Editing a two-helix minibinder against a dTTP/UTP pyrophosphatase

The target is the dTTP/UTP pyrophosphatase of Bacillus pumilus: MNQLILASQSPRRKELLDLAGFSYDIQASHLKEEINRNLSPAENVQWLAEQKANDIQRLNPKAVVIGADTIVAIDGKCLGKPKDKKEAAFMLQLLSGKTHQVLTGVTVQSENRKETFYEQTEVTFWTLTQNEIDRYIETGEPLDKAGSYGIQGKGALFVQKIDGDYFSVVGLPIAKTVRVLETFGITPF

The starting binder has 66 residues: SLLDLMTAAELKAELDETRDYYYDLVLDAKEEGEDEDEIDDILDSGINEISMLYDAIARAEAREAQ

Computed backbone of the complex, before any changes:
Amino acid sequence: MNQLILASQSPRRKELLDLAGFSYDIQASHLKEEINRNLSPAENVQWLAEQKANDIQRLNPKAVVIGADTIVAIDGKCLGKPKDKKEAAFMLQLLSGKTHQVLTGVTVQSENRKETFYEQTEVTFWTLTQNEIDRYIETGEPLDKAGSYGIQGKGALFVQKIDGDYFSVVGLPIAKTVRVLETFGITPF
Amino acid sequence: SLLDLMTAAELKAELDETRDYYYDLVLDAKEEGEDEDEIDDILDSGINEISMLYDAIARAEAREAQ
């Protein structure tokens, strides 16, 4: 009865919803994603998730909509998606040999209800050589990902360890998202 | 180079400062509406300087392990 819409074109978020066994439609927001320097990283991801969900929910009044956003934070600095390969290289140099935070914000919204949460995961990189960075960038994987890397692809080779939720680093804290969706009357499988 | 006169620890501190400096410089340029060529010049400078510091750190660590 209730339509479920994913307000994201991220292949990784699609994959996680498919894994959980949901039936859903995709309708991405064209909202301009801007980080607000006056907000914490957690506040930013939650606000952006809310805006994406609201933008699509308003167009689909009887749907339940999932909005999501992912930010990488290191030493108090936010890293979004790189604009090009050069910015991707710069971001990977910033992350090299350090521990950073991956934050994913999620909003589940219906006509009369909205619930927003986030997950924060610590990720530690090996020190990267310039050759490793250049080879990775040439795959094209960095360009649609916060912090210029993806843990599911060849960027896995950069990761020394994680402390937190792997699926949140991929793009969606799927277990918690399922629990919230159930309170909206939407069940997996 | 003058970087080869520094310890690995000193170079790592310099790397942290340099990363912060170029992050802020790129962010400020974007907020001020600088064109893409100016942002690209800042990125080029940052990438080169950070790369030189990583190379110098590797050399210093090799020296200190002897």
């Amino acid at each position: 009865m209730n339509q479920l819409i994913l307000a994201s074109q991220s292949p990784r978020r699609k994959e996680l919803l498919d894994l959980a066994g949901f039936s859903y439609d995709i309708q991405a927001s064209h909202l301009k994603e801007e980080i607000n320097r006056n907000l914490s990283p957690a506040e930013n991801v939650q606000w952006l998730a809310e805006q994406k969900a609201n933008d699509i929910q308003r167009l689909n009044p009887k749907a339940v909509v999932i909005g999501a956003d992912t930010i990488v934070a290191i030493d108090g600095k936010c890293l979004g998606k790189p604009k090009d390969k050069k910015e991707a290289a710069f971001m990977l140099q910033l992350l090299s040999g350090k521990t950073h935070q991956v934050l994913t914000g999620v909003t589940v919204q219906s006509e009369n209800r909205k619930e927003t949460f986030y997950e924060q995961t610590e990720v530690t990189f090996w020190t990267l050589t310039q050759n490793e960075i250049d080879r990775y960038i040439e795959t094209g994987e960095p360009l649609d990902k916060a912090g210029s890397y993806g843990i599911q692809g060849k960027g896995a080779l950069f990761v020394q360890k994680i402390d937190g939720d792997y699926f949140s680093v991929v793009g969606l804290p799927i277990a918690k998202t399922v629990r919230v969706l159930e309170t909206f009357g939407i069940t997996p499988f | 180079s003058l970087l080869d006169l520094m310890t690995a620890a000193e170079l790592k501190a310099e790397l942290d400062e340099t990363r912060d400096y170029y992050y802020d410089l790129v962010l400020d340029a974007k907020e001020e509406g600088e064109d893409e060529d100016e942002i690209d010049d800042i990125l080029d400078s940052g990438i080169n300087e950070i790369s030189m510091l990583y190379d110098a750190i590797a050399r210093a660590e090799a020296r200190e392990a002897q």

The site includes a target helix bearing Lys86, Glu87, Phe90, Gln93 and Leu94, followed by a loop with Ser96 and Lys98. On one side lie Arg37 and the strand residues Ile74, Lys77, Cys78 and Leu79; on the other is the stretch from Thr127 to Gln130. Below, Arg37 and all residues numbered 74 or higher are the target's, and the rest are the binder's.

The structures and binding effects described here may be plausible, but all are computed, not measured. Each design is made from, and compared with, the best so far, called the reference.

1. R19L+D28S+L43T. In the binder's first helix, Arg19 hydrogen-bonds to the target backbone at Gln93, Leu94 and Ser96, and Asp28 forms a salt bridge with Arg37. In the second helix, Leu43 packs against Lys86, Glu87 and Phe90. The design scores far below the reference, and no reliable binding mode emerges. A leucine side chain cannot donate hydrogen bonds, which may matter, but all three edits give something up.

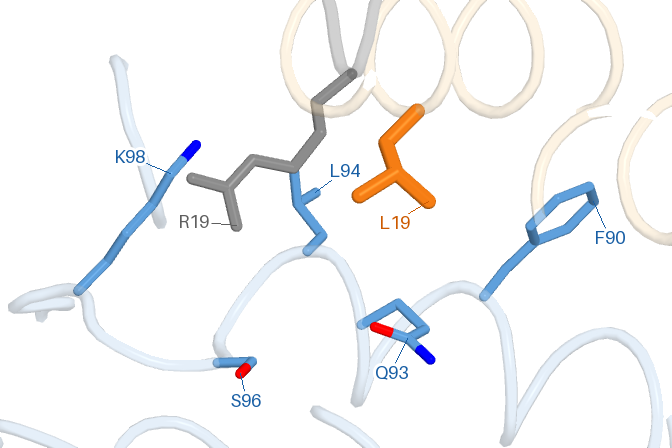
R19L beside target Phe90, Gln93, Leu94, Ser96 and Lys98, with the old side chain gray, the new one orange and target residues blue. Dashes in these pictures mark polar contacts in a single prediction; the text counts only contacts that most of the models share.

2. R19K+L27E+L43K. Arg19 bonds to the target backbone, Leu27 rests against Arg37, and Leu43 covers part of Phe90. This design ranks far worse and cannot be placed on the target with confidence. Two hydrophobic contact residues become charged, and a lysine at 43 would lie near Lys86, so lost packing and repulsion are both possible causes.

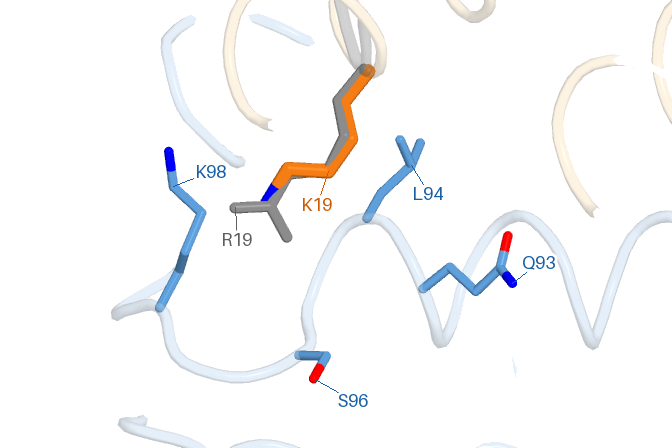
R19K, overlaid on the reference pose, with target Gln93, Leu94, Ser96 and Lys98.

3. Y22I+D28Y+S51P. Tyr22 packs against Phe90, Asp28 pairs with Arg37, and Ser51 hydrogen-bonds to Gln93 and Gln130. The result is expected to be a much weaker binder. Ile22 still reaches Phe90, but Tyr28 finds no lasting partner and Pro51 merely rests on Gln130. Proline lacks a backbone NH and may distort the second helix, which would explain why Ile47, a turn away, loses its contacts with Phe90 and Gln93.

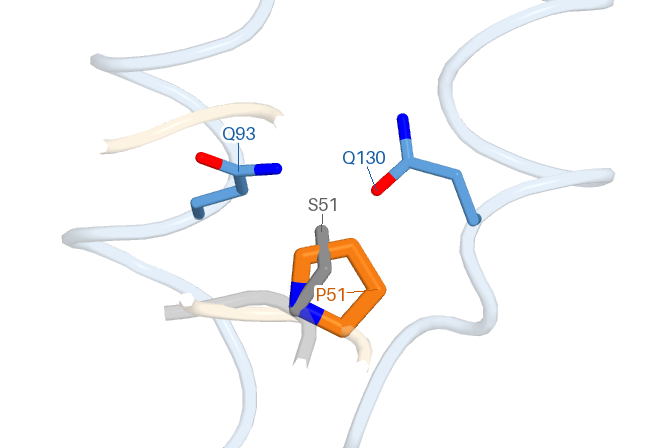
S51P with target Gln93 and Gln130.

4. R19K+L43I+I47G. Arg19 bonds to the target backbone, while Leu43 and Ile47 both lie on Phe90, the latter also on Gln93. The design scores below the reference. Lys19 and Ile43 reproduce their predecessors' hydrogen bonds and packing, but Gly47 keeps only a backbone hydrogen bond, and Ile50 comes away from Phe90 and Gln93. Glycine is the likeliest culprit, since it removes a packing side chain and favors helices poorly.

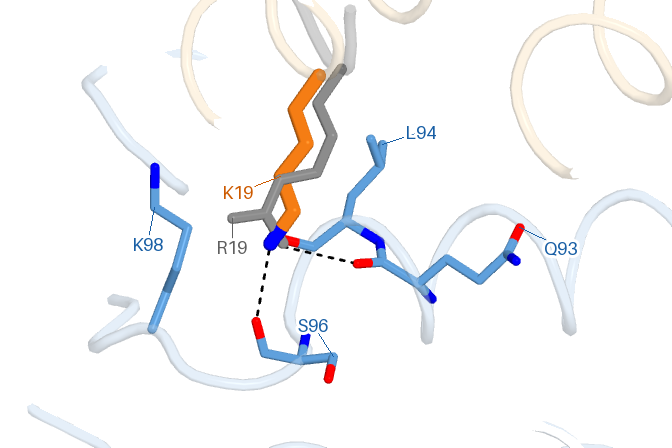
R19K with target Gln93, Leu94, Ser96 and Lys98.

5. I50L. Ile50, in the second helix, packs against Phe90 and Gln93. The edit is predicted to be very harmful, leaving no trustworthy model of the complex. Leucine has the same atoms as isoleucine but branches one carbon farther out, so this position probably depends on shape as well as hydrophobicity.

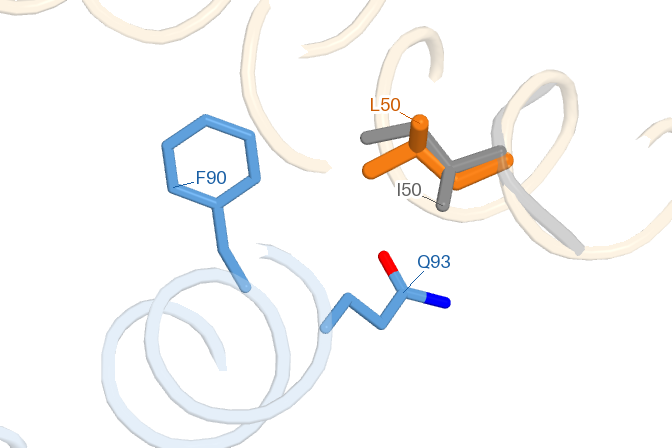
I50L, overlaid on the reference pose, with target Phe90 and Gln93.

6. K30L+E31K+Y54D. Lys30 and Glu31 form salt bridges with Glu87 and Arg37, respectively; Tyr54 hydrogen-bonds to Ser96 and packs against it and Thr127. The design ranks far worse, and its position on the target is uncertain. Neither salt bridge can survive, Lys31 would bring a positive charge toward Arg37, and a large ring gives way to a short acid. Any of these could contribute.

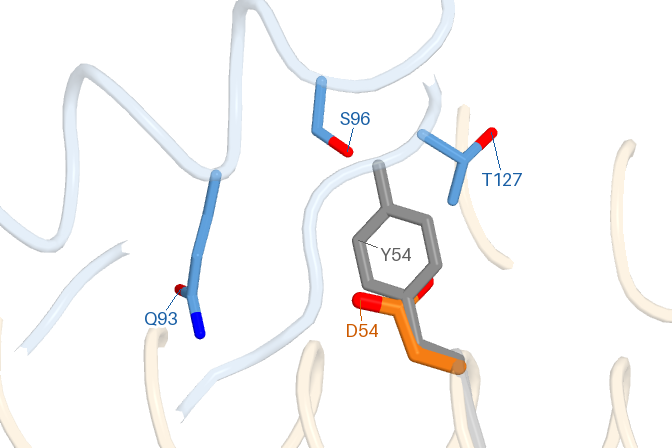
Y54D, overlaid on the reference pose, with target Gln93, Ser96 and Thr127.

7. Y54L. Tyr54 lies against Ser96 and Thr127, hydrogen-bonding to the serine. This design scores above the reference and replaces it. Leu54 only grazes Gln93, Ser96, Leu128, Gln130 and Ile133. Ser51 trades its hydrogen bonds for packing on Gln130, and Arg19 loses its bond to Leu94. The contacts do not explain the gain; perhaps a smaller, helix-favoring side chain lets the second helix settle more comfortably.

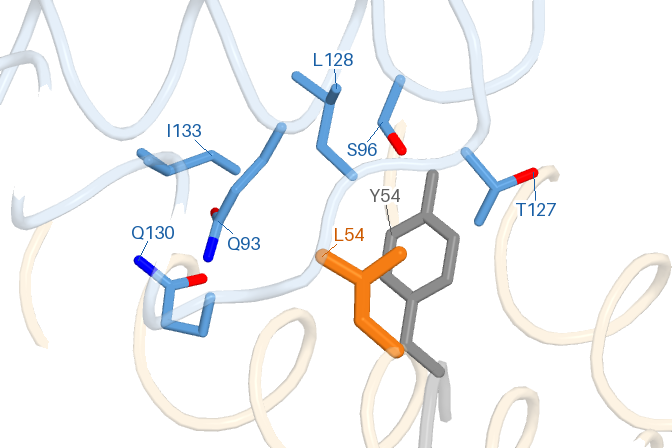
Y54L with target Gln93, Ser96, Thr127, Leu128, Gln130 and Ile133.

8. L27E+L43A+S51N. In the reference, Leu27 packs on Arg37, Leu43 on Phe90 and Ser51 on Gln130. The design is expected to be a weaker binder. Asn51 hydrogen-bonds to Gln93 and Gln130, and Ala43 touches Lys86 and Phe90. However, Glu27 sits near the like-charged Glu87, and Asp20 loses its salt bridge with Lys77 and approaches Asp75. Repulsion and a smaller side chain at 43 may outweigh the new bonds.

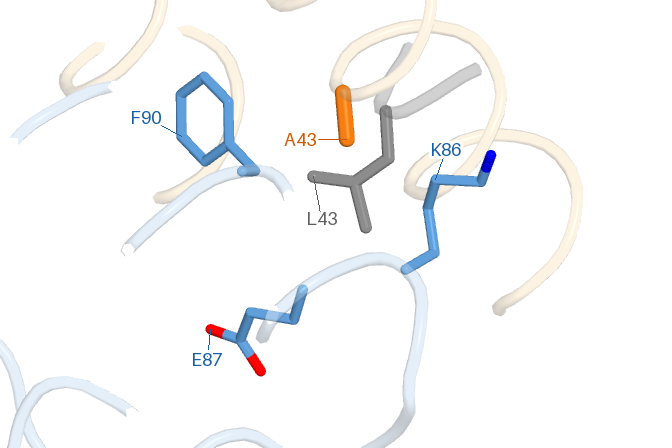
L43A with target Lys86, Glu87 and Phe90.

9. D20L+D40N+I50T. Asp20 pairs with Lys77, Asp40 lies near the like-charged Asp84, and Ile50 packs on Phe90 and Gln93. The combination ranks far worse. Leu20 rests on Lys77, whose salt bridge passes to Asp24, and Asn40 scarcely reaches Lys86. Thr50 keeps Gln93 but loses Phe90. Given design 5, the edit at 50 is a reasonable suspect, though it is not isolated here.

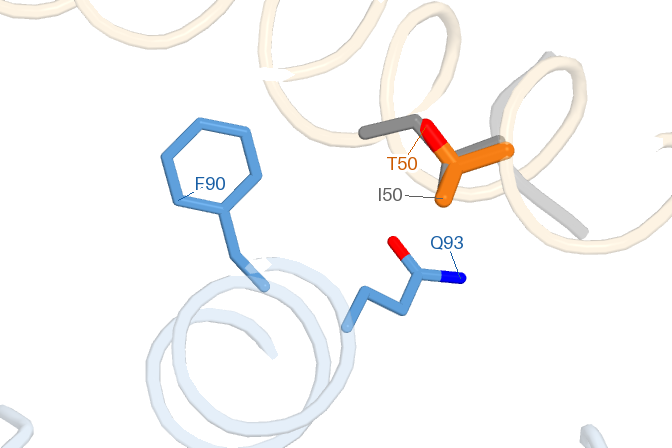
I50T with target Phe90 and Gln93.

10. R19A. Arg19 hydrogen-bonds to the backbone of Gln93 and Ser96 and packs against Leu94 and Lys98, close to the lysine's positive charge. The edit is predicted to be harmful. Ala19 makes only glancing contact with Lys77, Phe90 and Leu94. Removing the like charge apparently does not repay the lost hydrogen bonds and packing.

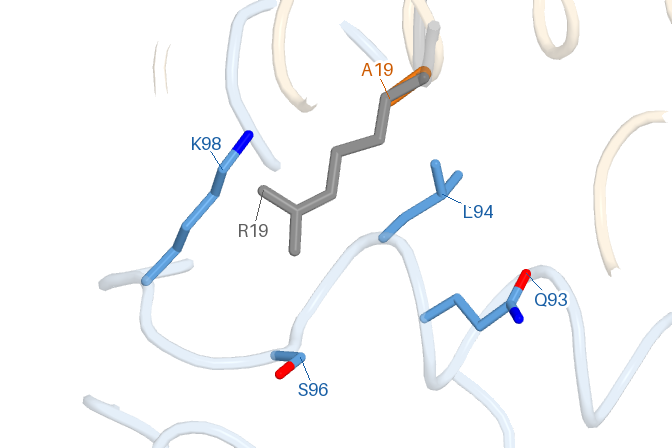
R19A with target Gln93, Leu94, Ser96 and Lys98.

11. D44E+I47M+S51N. Asp44 forms a salt bridge with Lys86; Ile47 packs on Lys86, Phe90 and Gln93, with a backbone hydrogen bond to Gln93; Ser51 touches Gln130. The design scores far below the reference. Glu44 keeps the charge but loses the bridge. Met47 packs on Ala89, Phe90 and Gln93 without the backbone bond, Asn51 bonds to Gln130, and Ile50 leaves Phe90. Three longer side chains along one face may disturb how the helix sits.

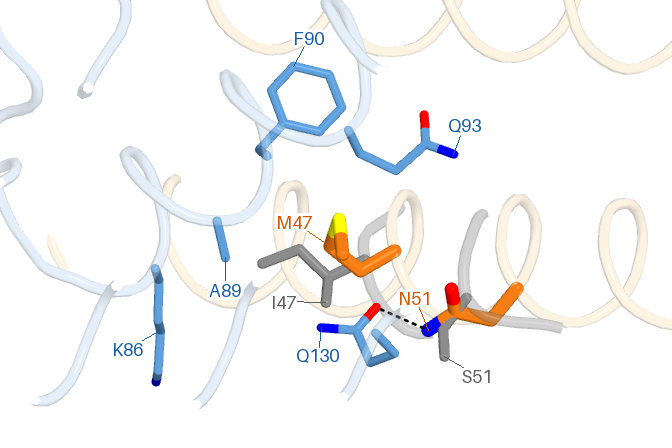
I47M+S51N with target Lys86, Ala89, Phe90, Gln93 and Gln130.

12. R19Q+E31D+L43M. Arg19 bonds to the target backbone beside Lys98, Glu31 pairs with Arg37, and Leu43 packs on Phe90. The design ranks better and becomes the reference. Gln19 hydrogen-bonds to the backbone of Gln93, Leu94 and Ser96, and Asp20 switches its salt bridge from Lys77 to Lys98. Met43 spans Glu87 and Phe90, although Asp31 hardly reaches Arg37 and Ile50 slips off Phe90. A neutral donor plausibly keeps the bonds without repelling Lys98, but the three edits share the credit.

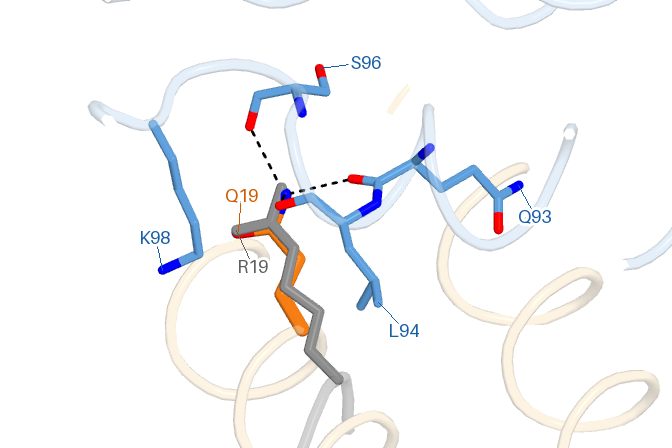
R19Q with target Gln93, Leu94, Ser96 and Lys98.

13. D16E+I50F+L54V. Asp16 pairs with Lys98, Ile50 packs on Gln93, and Leu54 lightly brushes the surface around Ser96 and Gln130. A much weaker binder is expected. Phe50 reaches Phe90, Gln93 and Leu94, and Val54 packs on Thr127 and Thr129, but Glu16 loses the salt bridge. Ile47 also loses its hold on Gln93, and Ile57 leaves Thr127. The bulky ring may gain its contacts by displacing its neighbors.

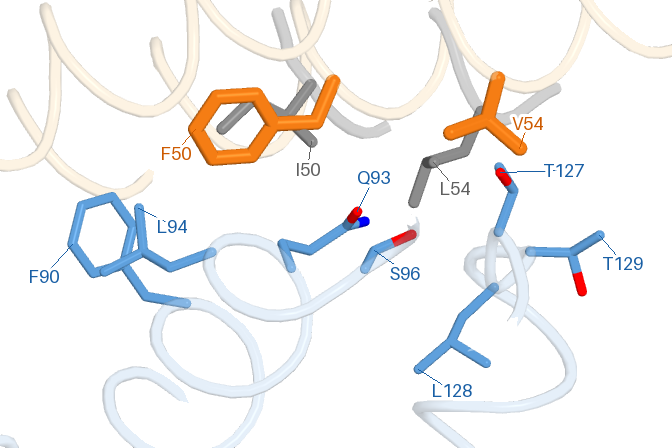
I50F+L54V with target Phe90, Gln93, Leu94, Ser96, Thr127, Leu128 and Thr129.

14. Y23W+L27N+I47V. Tyr23 hydrogen-bonds to the backbone of Lys77 and Cys78 and packs on Lys77, Leu79 and Leu94. Leu27 touches Lys77, and Ile47 lies on Lys86, Phe90 and Gln93. This design is expected to be a stronger binder and is carried forward as the reference. Trp23 bonds to the backbone of Ile74 and packs on Ile74, Lys77, Cys78, Leu79 and Leu94. Asn27 hydrogen-bonds to Arg37, and Val47 retains Phe90 and Gln93. Asp31 gains a salt bridge with Lys77, while Lys30 loses its bridge with Glu87. The broader ring probably fills this largely hydrophobic patch better, though Asn27 or Val47 could also be responsible.

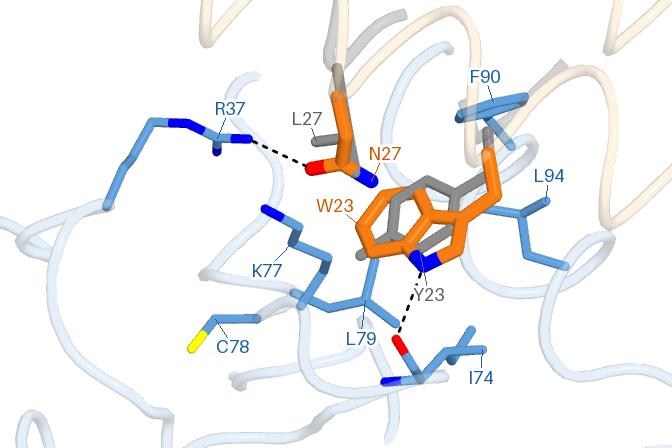
Y23W+L27N with target Arg37, Ile74, Lys77, Cys78, Leu79, Phe90 and Leu94.

15. Q19Y+W23V+K30W. Gln19 bonds to the target backbone, Trp23 covers the strand patch, and Lys30 lies against the like-charged Arg37. Together the edits are predicted to be very harmful, and no convincing complex forms. Valine is probably too small to replace the tryptophan, and tyrosine may not fit where glutamine makes its bonds.

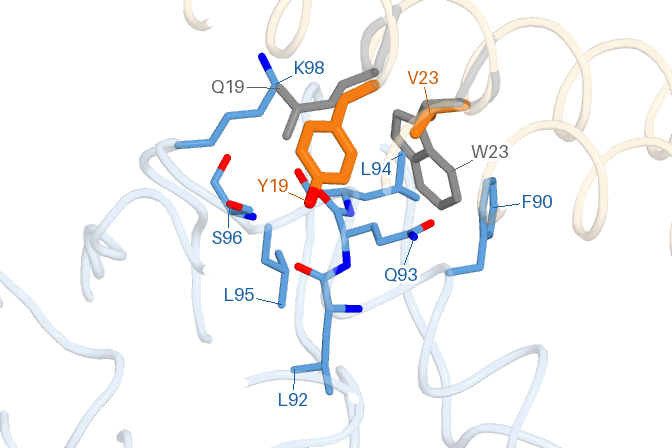
Q19Y+W23V, overlaid on the reference pose, with target Phe90, Leu92, Gln93, Leu94, Leu95, Ser96 and Lys98.

16. D40V+I50V+A58V. Asp40 now pairs with Lys83, Ile50 packs on Gln93, and Ala58 just brushes Thr129. The design scores far below the reference. Val40 exchanges the salt bridge for packing on Lys86, Val50 stays on Gln93, and Val58 meets Thr127 and Thr129. Across the binder, Gln19 loses its bonds to Leu94 and Ser96. Valine is a poor helix former, so adding three may unsettle the second helix and shift the whole binder.

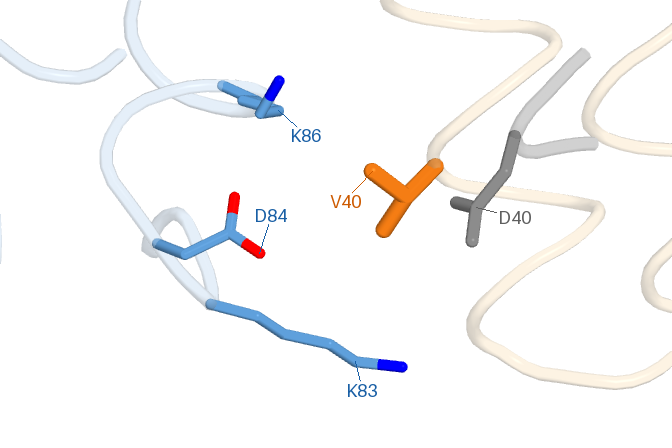
D40V with target Lys83, Asp84 and Lys86.

17. N27E+M43Y+L54D. Asn27 hydrogen-bonds to Arg37, Met43 packs on Glu87 and Phe90, and Leu54 now rests on Gln130. This design ranks far worse. Glu27 forms a salt bridge with Arg37, and Tyr43 adds contact with Lys86 and a hydrogen bond to Glu87. Yet Asp54 only skims Gln93, and Gln19 loses the same two bonds as in design 16. As in design 6, an acid at 54 may be poorly suited to an uncharged part of the site.

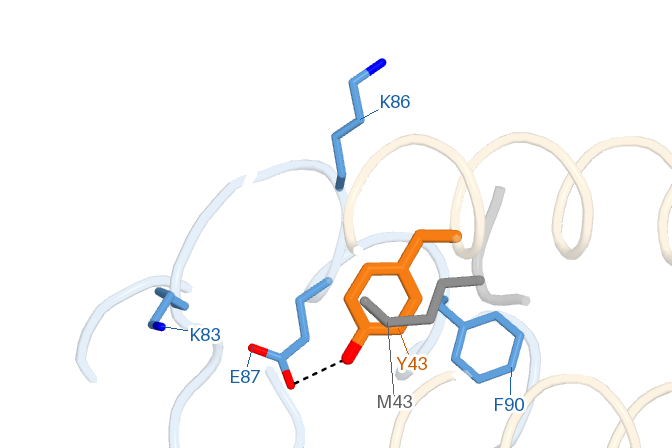
M43Y with target Lys83, Lys86, Glu87 and Phe90.

18. I50N. Ile50 packs against Gln93. The edit is predicted to be very harmful. Asn50 keeps that packing and adds a hydrogen bond to Gln93, but Gln19 again lets go of Leu94 and Ser96, and Lys12 leaves Thr127. Isoleucine's particular size and shape may help position both helices, a role one extra hydrogen bond would not replace.

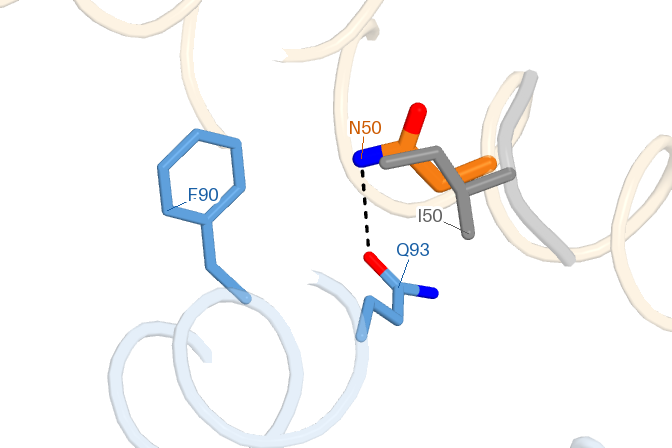
I50N with target Phe90 and Gln93.

The best overall is design 14, which carries R19Q+Y23W+L27N+E31D+L43M+I47V+Y54L. It ranks far better than the start, and its interface is predicted with confidence.

Its sequence is: SLLDLMTAAELKAELDETQDYYWDLVNDAKDEGEDEDEIDDIMDSGVNEISMLLDAIARAEAREAQ

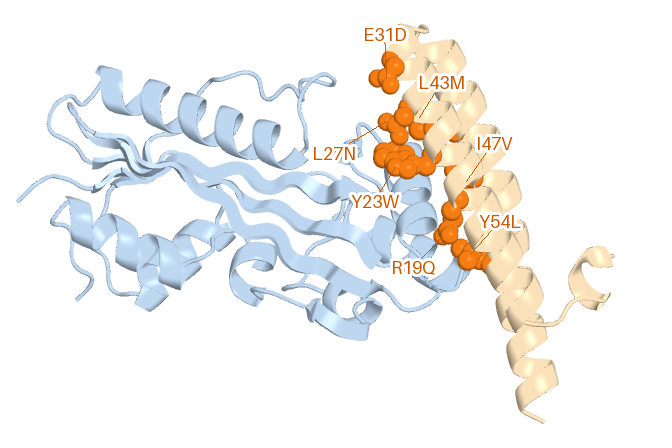
The final complex, with the target pale blue, the binder pale orange and side chains that differ from the start as orange spheres.

In the first helix, the predictions favor a hydrogen-bond donor at binder position 19, preferably neutral glutamine, facing the target backbone at Gln93, Leu94 and Ser96. They favor a large aromatic at 23, over Ile74, Leu79 and Leu94, and asparagine at 27, beside Arg37. These preferences come largely from combined edits.

Target Phe90 is covered by Tyr22, Val26, Met43 and Val47, so both helices should present hydrophobic side chains there. The clearest evidence, from single edits, favors keeping isoleucine at 50, where every replacement tried belongs to a design that ranks far worse, and choosing leucine over tyrosine at 54. Around this core, the target's positive charges are met by aspartates: 16 and 20 for Lys98, 31 for Arg37 and Lys77, 40 for Lys83 and 44 for Lys86.

The predictions argue against alanine at 19 and, less directly, against a small residue at 23, glycine or proline within the second helix, an acid at 54, and lengthening the aspartates at 16 and 44. On this target, a new contact seems worth having only if it leaves the surrounding fit intact.